Side-chain changes in a minibinder against the head-tail adaptor of bacteriophage SPP1

The target is the bacteriophage SPP1 head-tail adaptor, from an uncultured Caudovirales phage.

Target sequence: MAVSQSATITAANTFTTPIQIIGWYNVSISRPSGVVGTLGGTTATVQRSFDNGVTWLDLKQWIVTAEEYGFEPEGSLIRVGVKTAQYVLSVNVRIGHEGGMTK

Starting minibinder: SIPEFRANVKAYFAQLKTNEERIAFLKELFEGLEEFGAPDDQFAVLASVAAKFLKTGKLSPEERKAVEDLLRAIAERGGGSYAEIAREALQ

The two are predicted to dock like this:
């Protein structure tokens, strides 16, 4: 059972494989270079879907490196990546269950 | 798309405050494009931004050499229009 999904985003309109999240989750956004602070012009976005991946709604965006938590009380598919108009430098992204919650 | 990529690169580059930051960004962009097998038109955007910076930037001798070295590396990567952009800038 996957507890997280991660990717190195190397193109626009590219996201992690969706993961079903209910409750707390964490998001990690970093640069492959290891530089902390800016994402070098790239915007990273977490999205959710209530219709099994047919449509996606933006939850939060970052223009800087980040380690953050989110909460999905009713459950949804979640993914993290870079939207079509927001890619410059590659970024490493990860989203996963917080606290080891599994089903 | 390439017009959005070009706009994003130019906008971010314009926000940088020092030539050190500008040169570091251009180098990191080149390294990423190379490492991840980017399309040639993205290399053309990089070459164009670097060429304009060499022409219009207020560069120290060390900074000028760094930008010229980058343009040389871009030109040596291969053929196509991006290599020509880089070669012309070095003339």
């Amino acid at each position: 059972m996957a507890v997280s999904q991660s990717a190195t985003i190397t193109a626009a309109n590219t996201f992690t494989t969706p993961i079903q999240i209910i409750g707390w989750y964490n998001v990690s956004i970093s640069r492959p270079s290891g530089v902390v602070g800016t994402l070098g012009g790239t915007t990273a976005t977490v999205q959710r879907s209530f219709d099994n991946g047919v449509t996606w709604l933006d939850l939060k965006q970052w223009i800087v490196t980040a380690e953050e938590y989110g909460f999905e009380p009713e459950g949804s598919l979640i993914r993290v990546g870079v939207k079509t108009a927001q890619y410059v430098l590659s970024v490493n992204v990860r989203i996963g269950h917080e606290g080891g919650m599994t089903k | 798309s390439i017009p959005e990529f070009r706009a994003n690169v130019k906008a971010y580059f314009a926000q940088l405050k020092t030539n050190e930051e500008r040169i570091a960004f251009l180098k990191e962009l080149f390294e990423g494009l190379e490492e991840f097998g980017a399309p040639d038109d993205q290399f053309a955007v990089l070459a164009s931004v670097a060429a304009k910076f060499l022409k219009t930037g207020k560069l120290s001798p060390e900074e000028r050499k760094a930008v010229e070295d980058l343009l040389r590396a871009i030109a040596e990567r291969g053929g196509g229009s991006y290599a020509e952009i880089a070669r012309e800038a070095l003339q």

All structures and effects on binding described here are computed, not measured.

The first trial is Phe25→Val/Phe36→Arg, and as far as binding goes, it is predicted to be detrimental. Both positions lie on the binder's second helix, where Phe25 rests against the target's Val88 and Leu89, and Phe36 against its Thr8, Thr10 and Ser90. The variant cannot be placed reliably on the target. Losing two broad rings is a plausible cause, though neither change can be blamed alone. The starting sequence remains the working design.

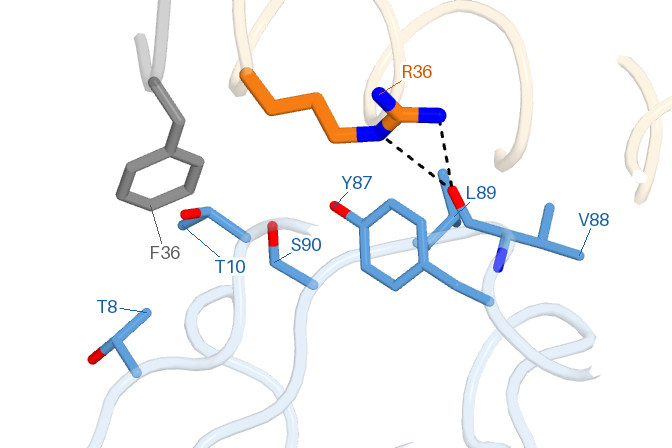
Phe36→Arg near the target's Thr8, Thr10 and Ser90, with the old side chain in gray, the new one in orange and target residues in blue. Throughout, dashed lines are the polar contacts of just the one model drawn; the text follows the consensus of the predictions, so the two can differ.

The next trial concerns Leu29→Asp, and predicted binding worsens. Leu29, also on the second helix, meets the target's Leu89 in a purely nonpolar contact. With aspartate, no dependable complex emerges, probably because a short, charged side chain would have to shed water with no polar partner to compensate.

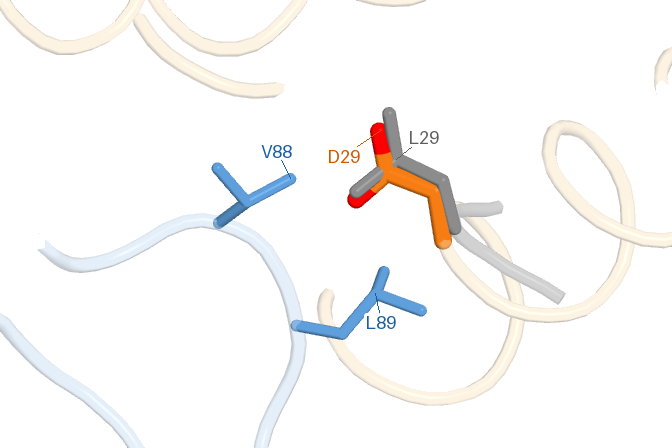
Leu29→Asp beside the target's Val88 and Leu89.

Next to the working design, the Leu29→Gln variant is predicted to bind far worse. Its position on the target is again uncertain. Glutamine carries no charge, so the difficulty seems to extend to polar groups generally when they face the target's Leu89. Leucine stays.

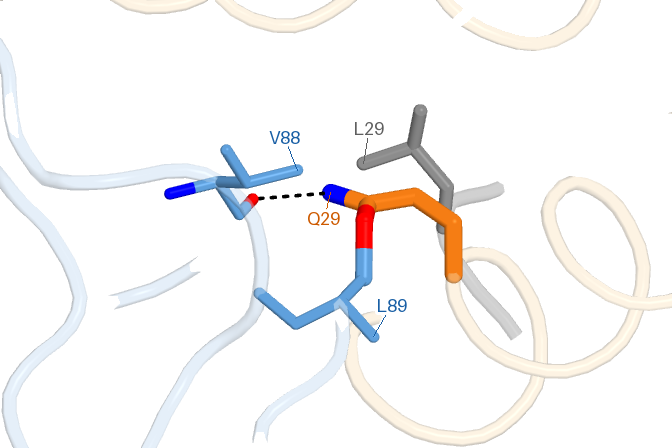
Leu29→Gln beside the target's Val88 and Leu89.

For binding, Tyr12→His is computed to be unfavorable. Tyr12, on the first helix, hydrogen-bonds to the target's Thr38 and lies over Gly40 and Gly41, where the absence of side chains lets a ring approach the backbone. Histidine touches the same residues, exchanging the bond to Thr38 for one to the backbone of Gly41. The contacts alone do not explain the decline, but a smaller, more polar ring may cover the glycines less well.

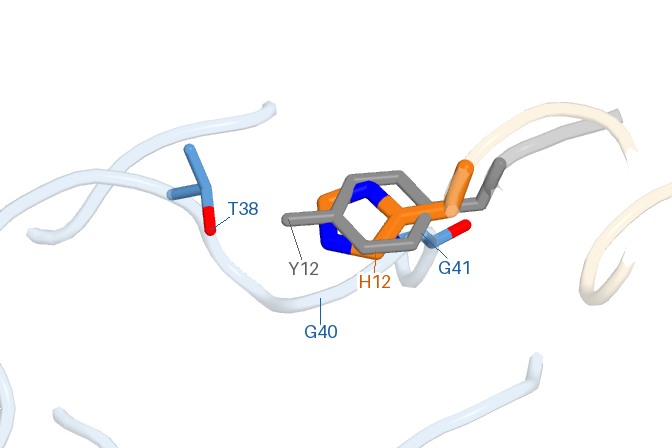
Tyr12→His with the target's Thr38, Gly40 and Gly41.

With Lys10→Glu/Tyr12→Gln, predicted binding worsens greatly. Lys10, on the first helix, has no lasting contact with the target, whereas Tyr12 covers the glycine pair. The variant finds no well-defined binding position. The missing ring is the more obvious suspect, although the charge reversal could also disturb the binder. Neither change is kept.

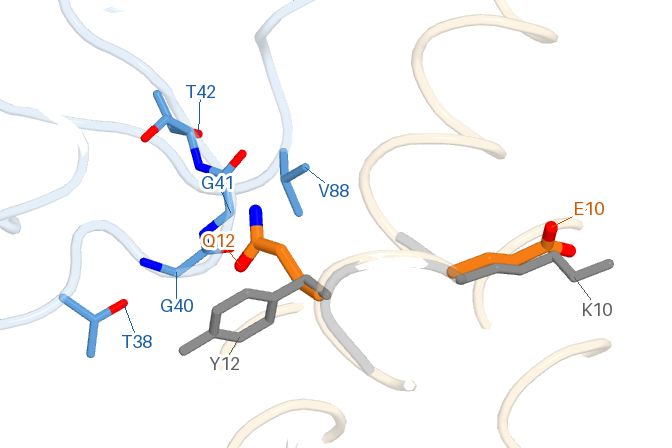
Lys10→Glu/Tyr12→Gln overlaid on the earlier pose, near the target's Thr38, Gly40 and Gly41.

Compared with the working design, Glu4→Thr/Glu28→Arg is expected to bind much less well. Glu4, on the first helix, leans on the target's Ala85. Glu28, on the second, forms a salt bridge with the target's Arg31, hydrogen-bonds to Ser33 and touches Leu89. The variant's placement is unresolved. Arginine at 28 would turn attraction to Arg31 into repulsion, and threonine is a poor helix former, so both may contribute.

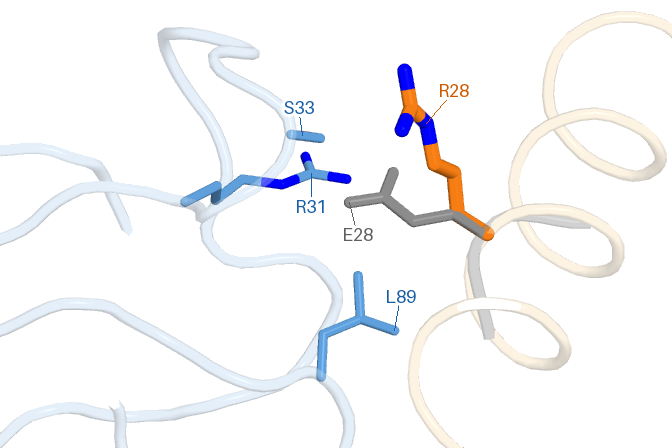
Glu28→Arg overlaid on the earlier pose, with the target's Arg31, Ser33 and Leu89.

In terms of binding, Glu4→Asp/Asn8→Gly is predicted to be strongly detrimental. Asn8, a turn along the helix from Glu4, hydrogen-bonds to the backbone of the target's Ala85 and sits against Val88. No convincing complex forms after the changes. Glycine removes the bonding amide, aspartate shortens the reach toward Ala85, and either could loosen the first helix.

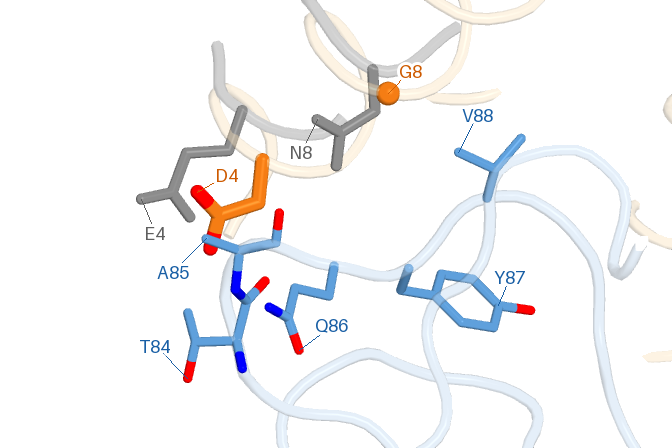
Glu4→Asp/Asn8→Gly overlaid on the earlier pose, along the target's Thr84 to Val88.

The following trial joins Glu4→Val/Phe36→Asp, and modelled binding falls sharply. The contacts at stake are those of Glu4 with the target's Ala85 and of Phe36 with its Thr8, Thr10 and Ser90. With no trustworthy geometry for the variant, the cause remains open, though valine and aspartate both suit a helix less well than the residues they replace.

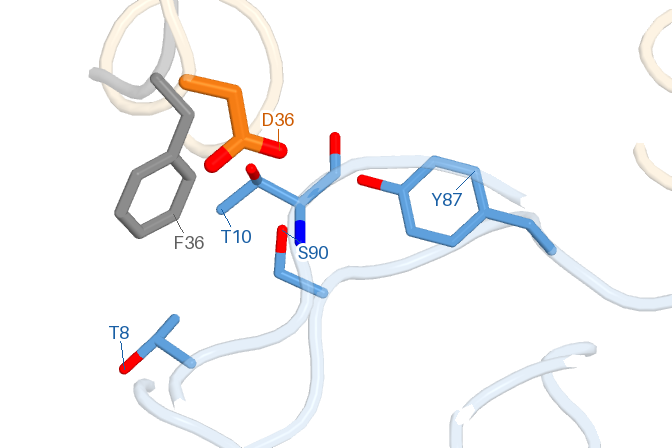
Phe36→Asp overlaid on the earlier pose, near the target's Thr8, Thr10 and Ser90.

Against the working design, the Phe25→Thr variant is predicted to bind far more weakly. The ring that covered the target's Val88 and Leu89 gives way to a small, partly polar group, and the binder no longer settles in a clear position. Because this change comes alone, it shows that position 25 matters in itself, probably for its large nonpolar surface.

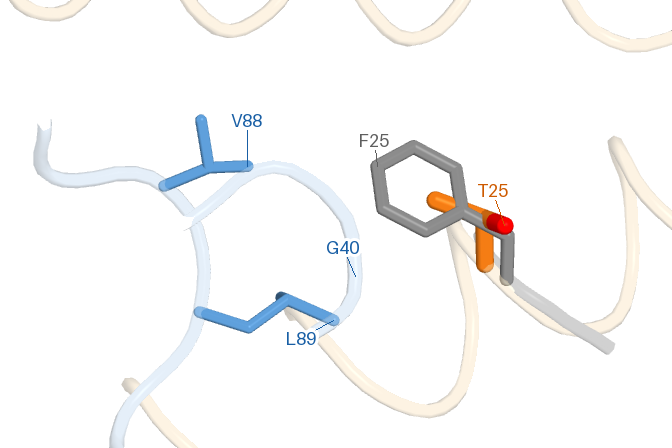
Phe25→Thr with the target's Gly40, Val88 and Leu89.

Where binding is concerned, Phe25→Glu/Glu28→Lys is computed to be very harmful. It puts an acid where a ring met the target's Val88 and Leu89, and a positive charge where an acid met its Arg31. The resulting complex is poorly defined, and either mismatch could be responsible. The working design is still the starting sequence.

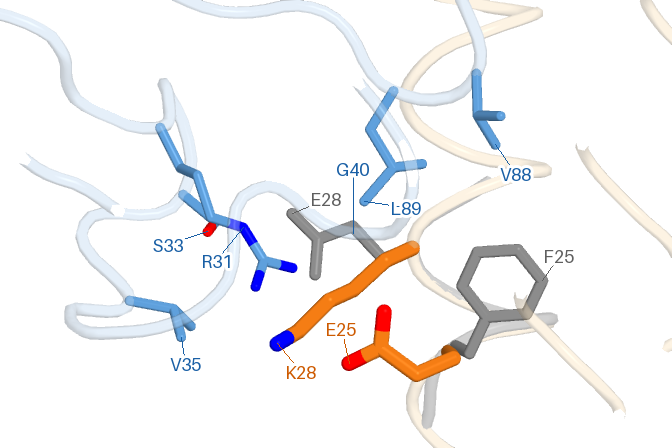
Phe25→Glu/Glu28→Lys overlaid on the earlier pose, with the target's Arg31, Ser33, Val88 and Leu89.

Next comes Glu4→Gln/Tyr12→Phe, and predicted binding improves greatly. Without the hydroxyl, the ring at 12 gives up its hydrogen bond to the target's Thr38 and lies against Gly41 and Ile63. Gln4 only grazes the target's Thr84 and Ala85.

The binder as a whole also shifts. Its Asn8 moves its backbone hydrogen bond from the target's Ala85 to Thr84, and now rests on Ala85 instead of Val88. Its Phe5 leaves the target's Tyr87, while Phe25 comes to lie over Gly40 and Gly41. A wholly nonpolar ring plausibly suits Ile63, which would fit the poorer showing of histidine and glutamine at 12, but the credit cannot be divided between the two changes. Both enter the working design.

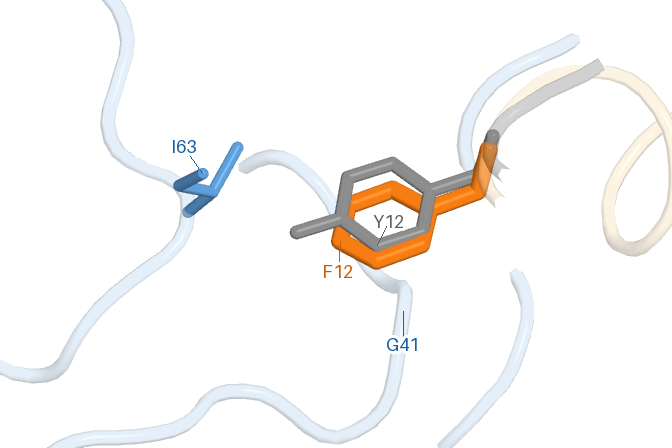
Tyr12→Phe with the target's Gly41 and Ile63, the old binder overlaid on the new pose.

Next to this new working design, Phe25→Arg/Glu28→Pro is expected to bind far worse. In the shifted arrangement, Phe25 covers the target's glycine pair and Glu28 touches its Thr38. The variant has no reliable placement. Arginine brings charge to a site that held a nonpolar ring, and proline, which lacks a backbone amide hydrogen, is likely to distort the second helix.

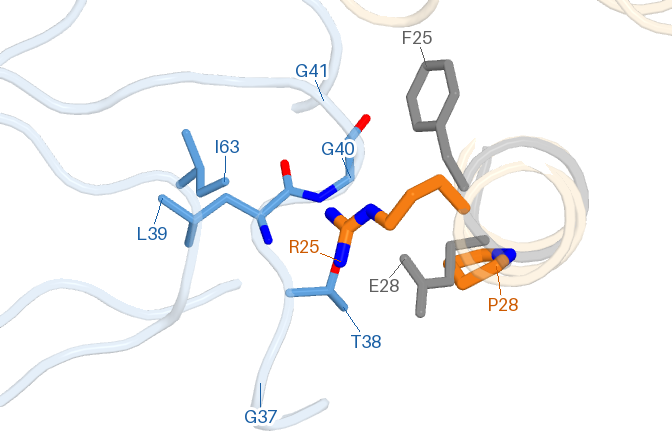
Phe25→Arg/Glu28→Pro overlaid on the earlier pose, near the target's Thr38, Gly40 and Gly41.

As for binding, Glu28→Lys/Leu29→Met is predicted to be highly detrimental. The original residues touch the target's Thr38 and Leu89, respectively, and their replacements leave the complex uncertain. Methionine preserves nonpolar character, and every variant with a positive charge at 28 has fared badly, so suspicion falls on lysine. That charge is never tested alone, however, and the shape of leucine may matter too.

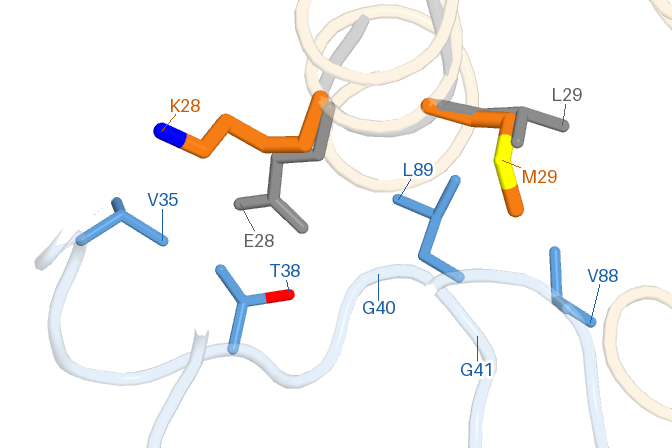
Glu28→Lys/Leu29→Met overlaid on the earlier pose, near the target's Thr38, Val88 and Leu89.

Phe25→Gln is tried on its own, and computed binding worsens markedly. Glutamine makes a hydrogen bond to the backbone of the target's Gly40, but the ring's packing on Gly40 and Gly41 is gone, and the binder's Phe12 loses touch with the target's Ile63. A hydrogen bond appears to be a poor substitute for a flat nonpolar face here. Phe25 is retained.

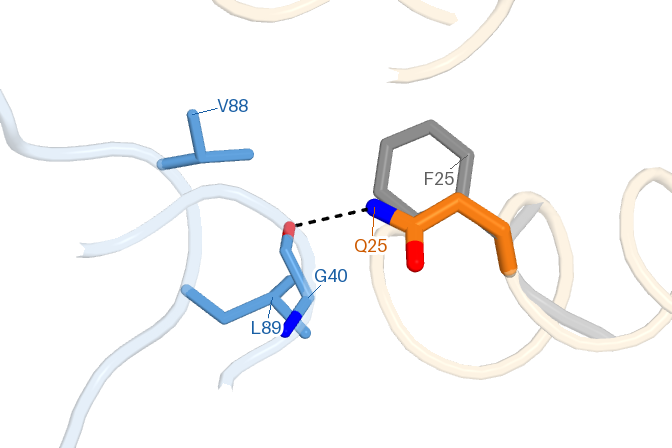
Phe25→Gln with the target's Gly40, Val88 and Leu89, the old binder overlaid on the new pose.

Relative to the working design, the Phe36→Gln variant is predicted to bind better. Since the shift, Phe36 has rested on the target's Leu89 and Ser90. Glutamine keeps the contact with Leu89 and adds hydrogen bonds to Arg31 and to both the side chain and backbone of Ser90. The binder's Leu33 also comes against the target's Leu89. This site mixes nonpolar and polar groups, and glutamine seems to serve both, with its methylenes and its amide. The change is carried forward.

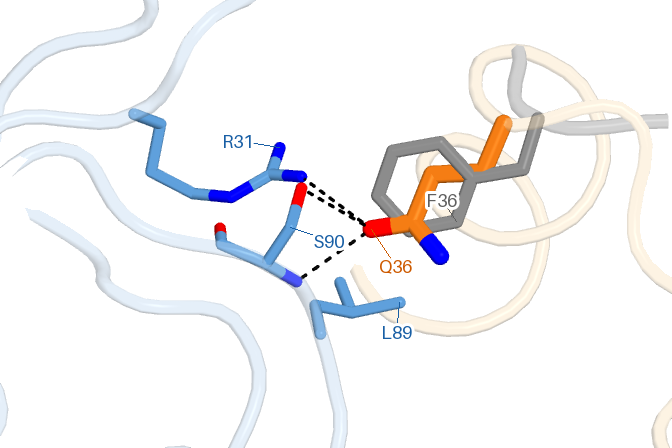
Phe36→Gln with the target's Arg31, Leu89 and Ser90.

For binding to the target, Phe25→Met/Gln36→Pro is predicted to be severely detrimental. Neither new residue holds a stable contact, so the packing on the target's glycines and the hydrogen bonds to its Arg31 and Ser90 disappear. The binder's Phe5 regains the target's Tyr87, but Val9 loses Val88 and Phe12 loses Ile63. Methionine lacks a flat face and proline cannot donate hydrogen bonds, so both probably contribute. Neither is adopted.

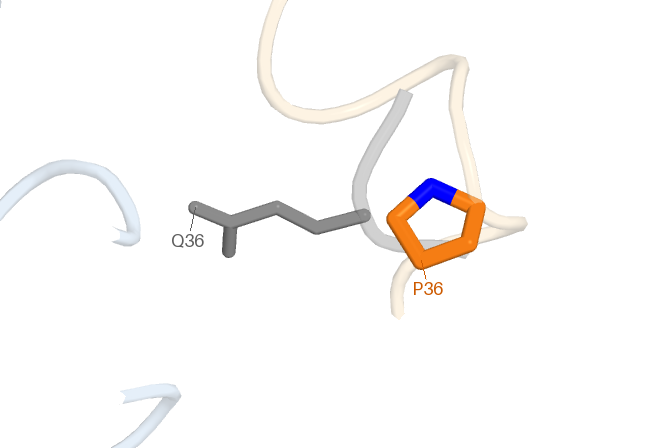
Gln36→Pro, the old binder overlaid on the new pose, with no target residues drawn.

The best design overall therefore carries Glu4→Gln/Tyr12→Phe/Phe36→Gln. It is predicted to bind far better than the starting design, with a confidently modelled interface.

Final minibinder: SIPQFRANVKAFFAQLKTNEERIAFLKELFEGLEEQGAPDDQFAVLASVAAKFLKTGKLSPEERKAVEDLLRAIAERGGGSYAEIAREALQ

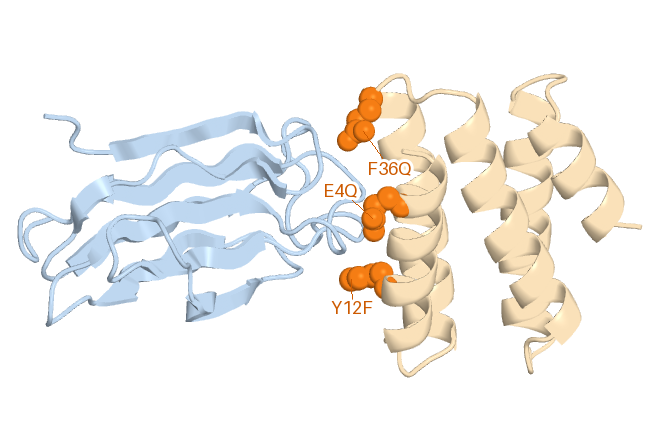
The whole final complex, with the target in pale blue, the binder in pale orange and the side chains that differ from the start as orange spheres.

The predictions favor a binder that lays nonpolar side chains across this target's loops. Phenylalanines at binder positions 12 and 25 cover the target's Gly40, Gly41 and Ile63, while leucine at 29 meets its Leu89. The binder's Leu33 shares that contact, and its Phe5 and Val9 cover the target's Val88, although these three are never varied.

Around this core, the predictions favor polar groups with partners in reach. A neutral amide at binder position 36 engages the target's Arg31 and Ser90. In the final model, the binder's Asn8 bonds to the backbone of the target's Thr84 and Tyr87, Gln4 touches Thr84, Glu28 bonds to Thr38, and the untested Glu35 pairs with Arg31 and Ser33. The predictions count most clearly against smaller or more polar residues at 12 and 25 and polar ones at 29. On the weaker evidence of paired changes, they also disfavor positive charge at 28, charged residues at 36, and glycine or proline at contact positions in the helices.